Student: The target is the UPF0311 protein SAMN04487902_104264 from Bacteroidota: MKKLLFTALLTALTLNVSAQSYPPKFTPELEFALQLKVTLGEAFGIDNTQHGRRTVIPITGGTFEGPLLKGTIINGGADYQLNTENRTELEAIYCIKTDDGIYIHVRNRGIIANGKDADGKPSFYFRAAPQFEAPADSKYGWLNNALFVCAPEFSSEFKGIVLNVWKVK

The starting nanobody is: EVQLVESGGGLVQAGGSLGLSCSASGLTFGFYSMGWYRQAPGKQREFVARIEPDGEPNYADTVKGRFTISRDNAKNTVYLQMNSLKPEDTAVYYCSSELLNSEEYWGQGTLVTVSS

Here is the predicted structure of the unmutated complex.
């Protein structure tokens, strides 16, 4: 009698734990912030560093536009990539300038990862999380106080990279 | 020091099949659109196929339904599977890469001959 009741209680407890629903009630949402159209220069690389291959892609210019800001991308930054087997770490460091004359610093860290999906087909993951530094007393100071996510958009018409950026709400 | 190296060219009978491959080095492959172009004797180089980093392909009208471009980003390799080959497919086939339409790199070419 006592052994059967203990066994039944343990079985019921394990079943209750497995019934957890997902996702949680609070789920972060994304709000479109801006698109960047970035022009790039000639890439170069440093082979066999202590961390892997360093690839540097100069940033030469471009434009950006979103509901709350627009302007140009400043020549002189670069994407400082680290290439390892099946994975690249991205770190683009550059500045942008709004049409009303405000400079904003950008540090965009990301990952390119290659693998296979559940069906054994090639998979491709390219996502980033840009950080912004705007003057806090400007109308762009809100950039300093949010987290952002970024995905590329591939296009045959634009010569460069198109990056879509969303604010995490 | 970007290098693109084609392989798989050769002689094939009309109606046959041939697979080309191109190995890339010295670049972050996931940033590059990859493509194939061809040049027949006495003709200008023409577009054949292109594949974006995310796998989206595009084809010249003359090869749609017969050729398939694919890429393996883990192996830094792009492929062109050519089926139902015709004598007019005879050309030197070149691998290309573009840094998101900005910079172009080219291989040395591989000859494909389709006999009637």

Tutor: All structures and outcomes here are computed predictions, not measurements.

Student: Numbering sequentially along each chain, what do the binder swaps G30S and F31I do in the first trial?

Tutor: They are predicted to be harmful. In CDR1, F31 rests against the target's hydrophobic I57, L90, I112, F126 and I161. The smaller isoleucine keeps only I112, while S30 merely grazes the surface. The starting design remains the reference, our best so far.

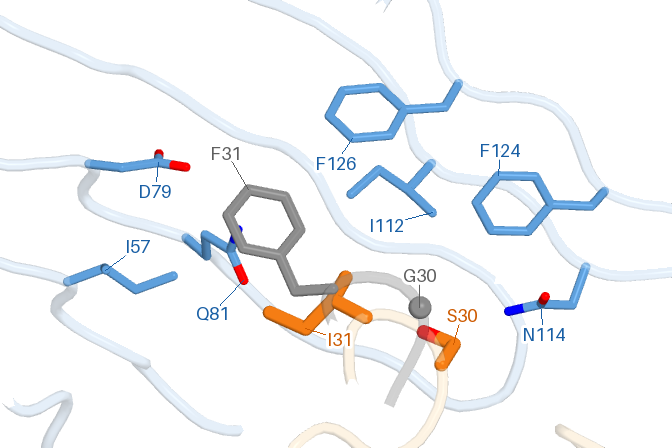
F31I and G30S near target I57, I112 and F126, with old side chains gray, new ones orange and target residues blue. In every panel, a dashed line is a polar contact in that particular model; some don't hold up in repeat predictions, and the text doesn't count them.

Student: What about G26F, F31T and P53T?

Tutor: The modelled interface deteriorates sharply, leaving no reliable pose. The swaps alter a glycine whose backbone hydrogen-bonds to target R53, the F31 ring, and a CDR2 proline lying against target F124 and F154. Their effects cannot be separated.

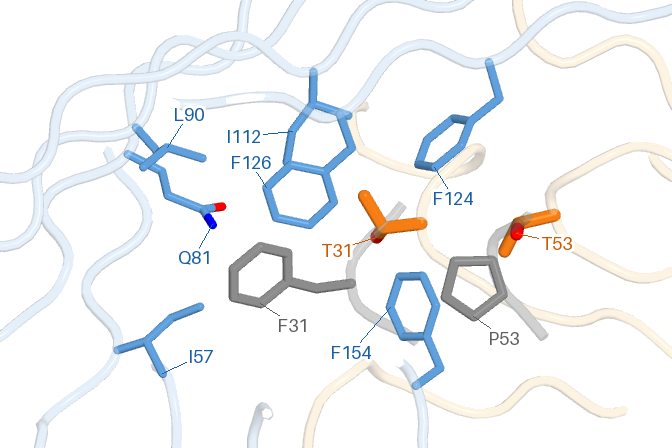
F31T and P53T near target I57, F124 and F154.

Student: And G30S with P53I?

Tutor: This is predicted to be strongly deleterious, and the binder's placement becomes uncertain. Proline's compact ring may suit the target's phenylalanines better than a branched chain.

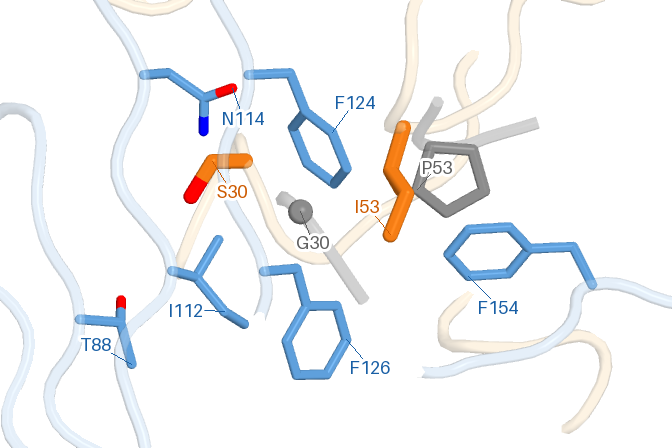
P53I and G30S near target N114, F124 and F154.

Student: What does F31I do alone?

Tutor: The modelled interaction gets much weaker, with no dependable pose. Isoleucine is hydrophobic too, so its shorter reach or branching near the backbone is probably responsible.

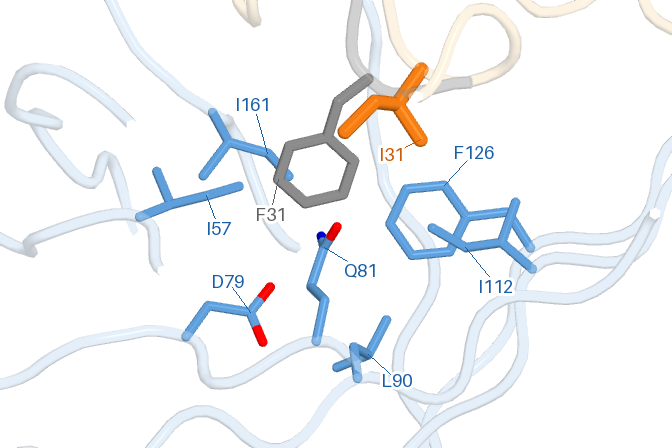
F31I near target I57, L90, I112 and F126.

Student: How does G30W fare?

Tutor: It is predicted to be harmful. G30 only brushes target F124, and tryptophan may not fit there, though the variant's pose is too uncertain to tell.

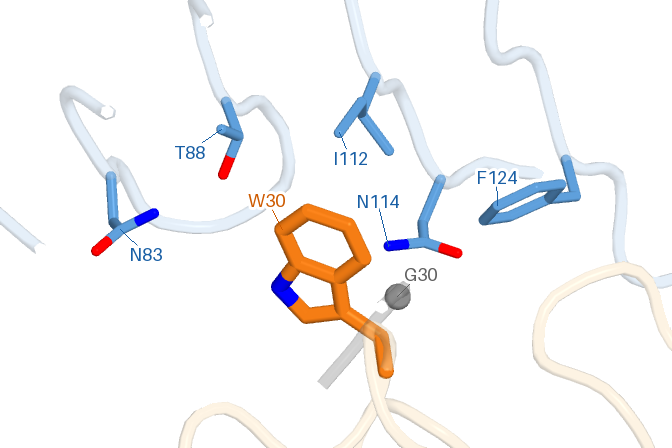
G30W near target I112, N114 and F124.

Student: What about D54L with L100V?

Tutor: The modelled interface deteriorates greatly, and no clear pose emerges. In the reference, D54 lies against target F124 and F154, while CDR3's L100 touches target F154 and I161 and shares a backbone hydrogen bond with G160. Either patch could be disturbed.

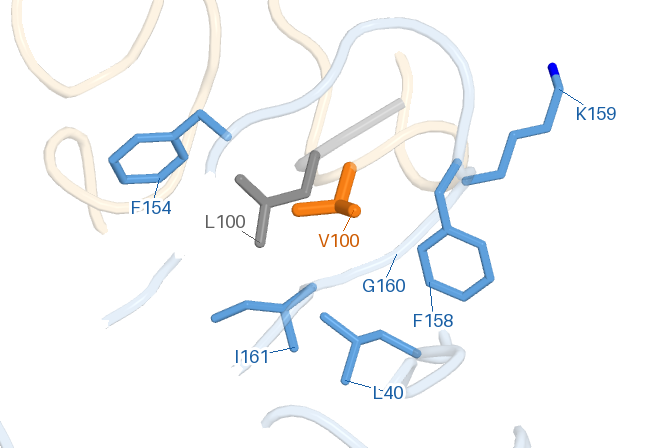
L100V, laid onto the reference pose, near target F154, G160 and I161.

Student: And T28S, G30S and S102G?

Tutor: Together they are predicted to be beneficial, and become the reference. S28 retains threonine's hydrogen bonds to target Q81 and N83 with less packing, S30 adds one to target N114, and position 102 stays peripheral. Binder L100 replaces L99 against target L40, and N101 bonds to the target's G41 backbone. The added bonds may help, but no swap is isolated.

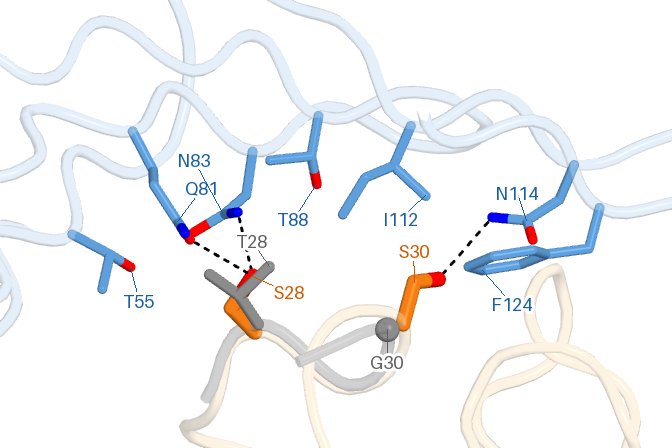
T28S and G30S near target Q81, N83 and N114.

Student: What follows from F31I, E52M and E98Q?

Tutor: The modelled interaction gets weaker. I31 only skims the hydrophobic patch, M52 loosens against target F154, and uncharged Q98 loses the salt bridge to target K159.

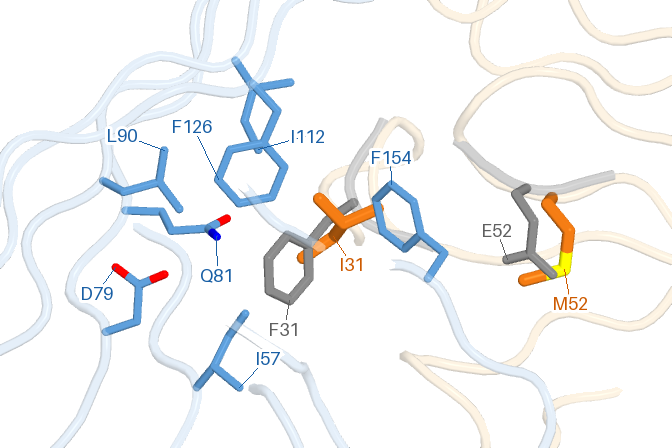
F31I and E52M near target I57, F126 and F154.

Student: How about F29Y?

Tutor: It is predicted to be helpful, and joins the reference. F29 has no lasting target contact, whereas tyrosine lies against target A43 and I57 and hydrogen-bonds to the G41 backbone, presumably through its added hydroxyl. Nearby, binder S28 loses its hydrogen bonds and S30 switches from target N114 to Q81.

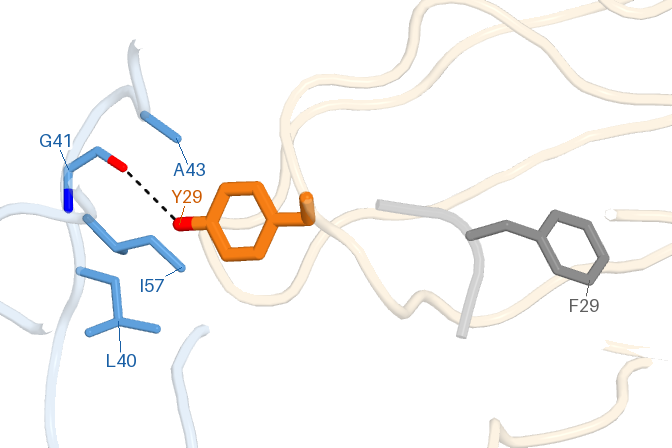
F29Y, with the old binder laid onto the new pose, near target G41, A43 and I57.

Student: What do Y29T, E52D and L100M do?

Tutor: They are predicted to be very harmful. D52 still touches target F154 and M100 keeps the bond to target G160, but T29 loses tyrosine's contacts and the binder shifts. The missing tyrosine is a plausible cause.

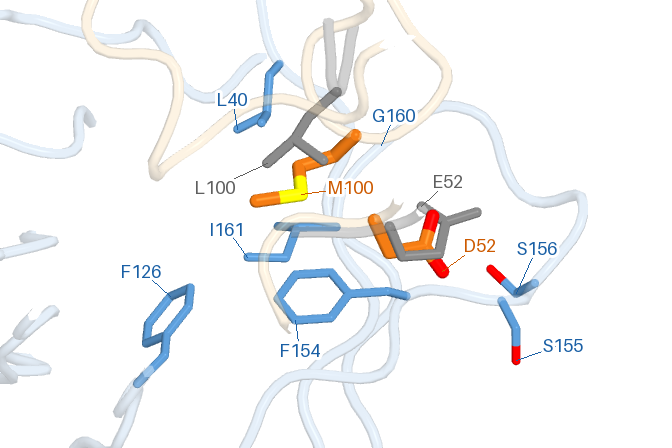
L100M and E52D near target F154, G160 and I161.

Student: And S28G, Y29L and E98G?

Tutor: The modelled interaction gets far weaker. The binder moves, L29 finds no stable partner, and the salt bridge to target K159 disappears. A new bond from G28's backbone to target T55 apparently cannot compensate.

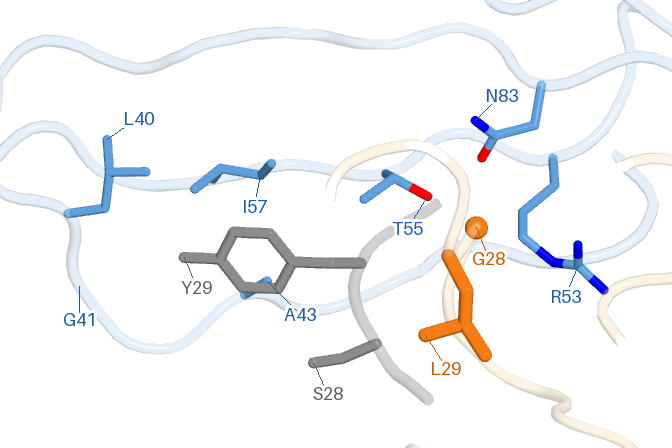
Y29L and S28G near target G41, A43 and T55.

Student: What about E52M by itself?

Tutor: It is predicted to be neutral, so the reference keeps E52. Methionine also rests on target F154 and additionally reaches S155, suggesting that charge matters little here.

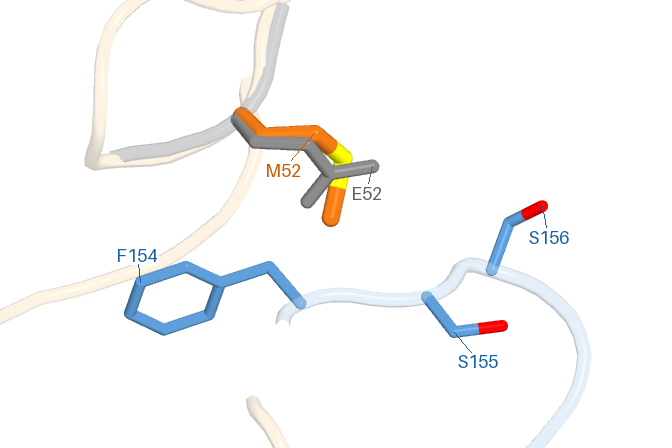
E52M near target F154, S155 and S156.

Student: And N101L?

Tutor: The modelled interface deteriorates severely. Leucine preserves the packing against target L40 and G41, but lacks asparagine's amide and loses the hydrogen bond to the G41 backbone. That bond probably matters, although binder R50 also leaves target S156.

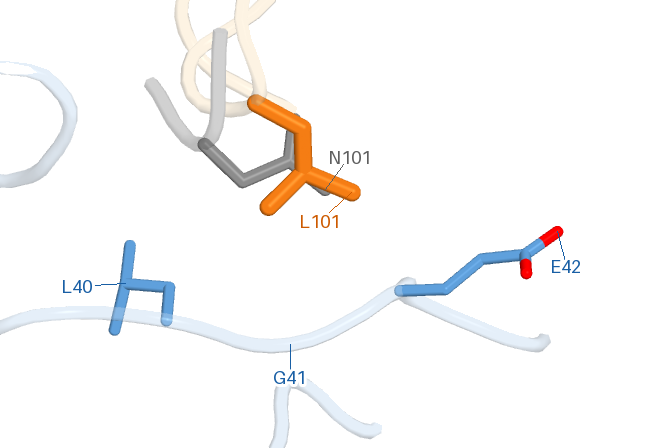
N101L near target L40, G41 and E42.

Student: How does the trial of E52Q, P53L and L100K go?

Tutor: It is predicted to be deleterious. Positions 52 and 53 keep their partners. K100 holds the bond to target G160 but loses L40 and I161, hydrophobic residues that presumably suit lysine poorly. Binder Y29 also loses its hydrogen bond.

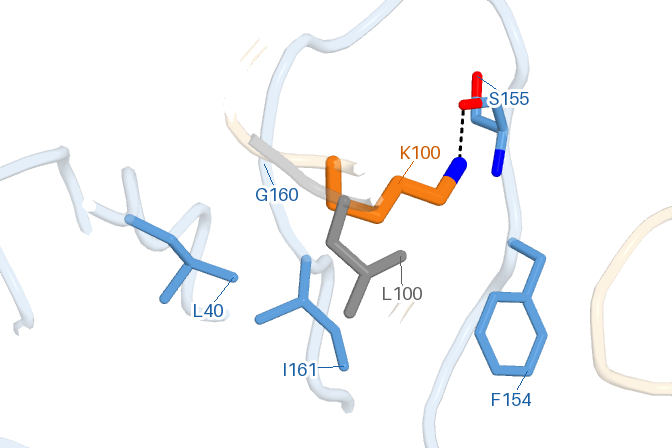
L100K near target L40, G160 and I161.

Student: What about Y29F with L100V?

Tutor: The modelled interaction gets much weaker. Lacking the hydroxyl, F29 disengages, while V100 trades leucine's contacts, including the backbone bond, for packing on target G41. The binder repositions, and S28's restored bonds to target Q81 and N83 seem insufficient.

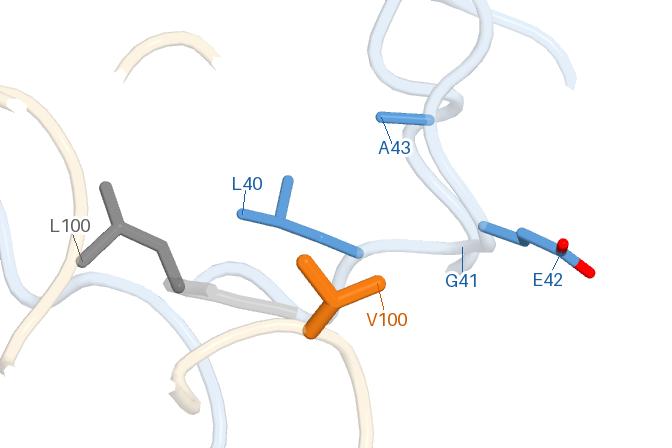
L100V, with the old binder laid onto the new pose, near target L40 and G41.

Student: And S28A, F31L and L100V?

Tutor: These are predicted to be harmful. A28 gives up serine's packing on target A43. L31 exchanges target I161 for F124, and the shorter V100 also loses I161 while keeping its backbone bond.

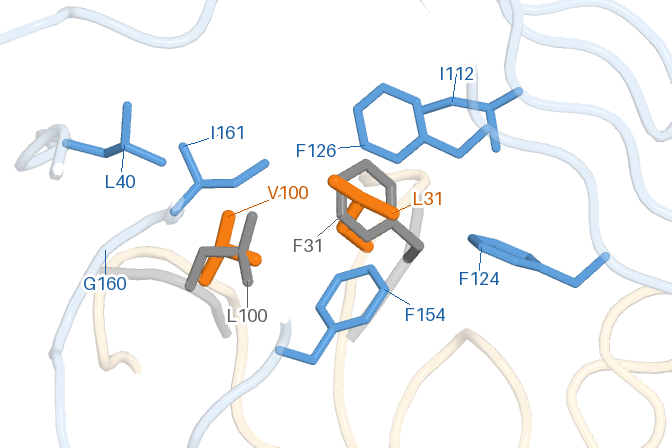
F31L and L100V near target L40, F124 and I161.

Student: How do S28Y, Y29F and P53G fare?

Tutor: They are predicted to be strongly deleterious, and the binder cannot be placed reliably. A bulky ring replaces the serine beside target A43, position 29 loses the hydroxyl that presumably bonds to target G41, and glycine removes the proline ring lying against target F124 and F154. Any of these could contribute.

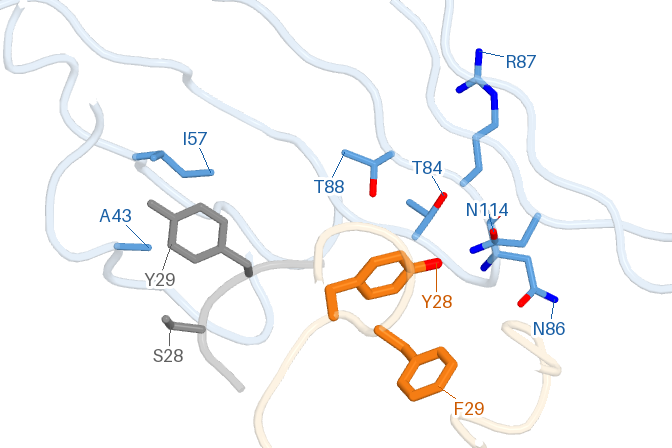
S28Y and Y29F, laid onto the reference pose, near target A43, I57 and N86.

Student: What about S28L with F31L?

Tutor: The modelled interface improves, and both swaps enter the reference. L28 reaches target F44 as well as A43, and L31 nestles against target I112, F124, F126 and F154. This nonpolar packing may outweigh S30's lost bond to target Q81. The trial with S28A and L100V shares F31L, so the difference between the two lies at positions 28 and 100; whether F31L itself helps is unresolved.

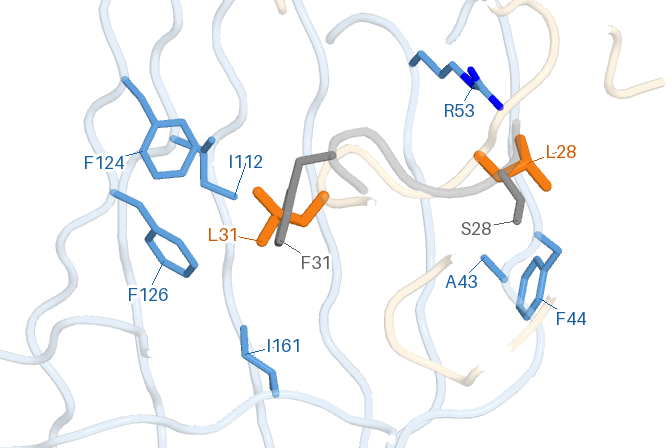
F31L and S28L near target A43, F44, F124 and F126.

Student: Which design is best overall?

Tutor: This last one, predicted to be far better than the start, carries T28L, F29Y, G30S, F31L and S102G: EVQLVESGGGLVQAGGSLGLSCSASGLLYSLYSMGWYRQAPGKQREFVARIEPDGEPNYADTVKGRFTISRDNAKNTVYLQMNSLKPEDTAVYYCSSELLNGEEYWGQGTLVTVSS

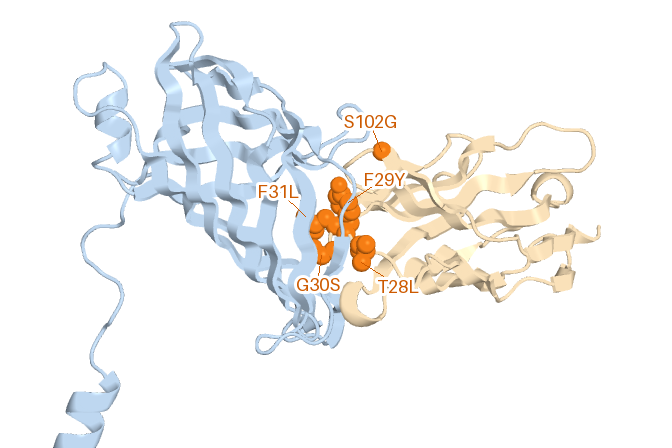
The final complex, with target pale blue, binder pale orange and side chains that differ from the start as orange spheres.

Student: What does this target want from a binder?

Tutor: The predictions favor hydrophobic packing on its strands, combined with hydrogen bonds to its loop backbone. The clearest cases are binder Y29 and N101, both bonded to target G41. Position 31 suits phenylalanine or, alongside L28, leucine against target I112 and F126, with L28 covering target A43 and F44.

They also favor keeping L100 against target L40, G160 and I161, P53 against target F124 and F154, and E98 paired with target K159, though these positions change only in combined swaps. Position 52 tolerates methionine. The predictions argue against isoleucine at 31, tryptophan at 30, leucine at 101 and giving up the tyrosine at 29.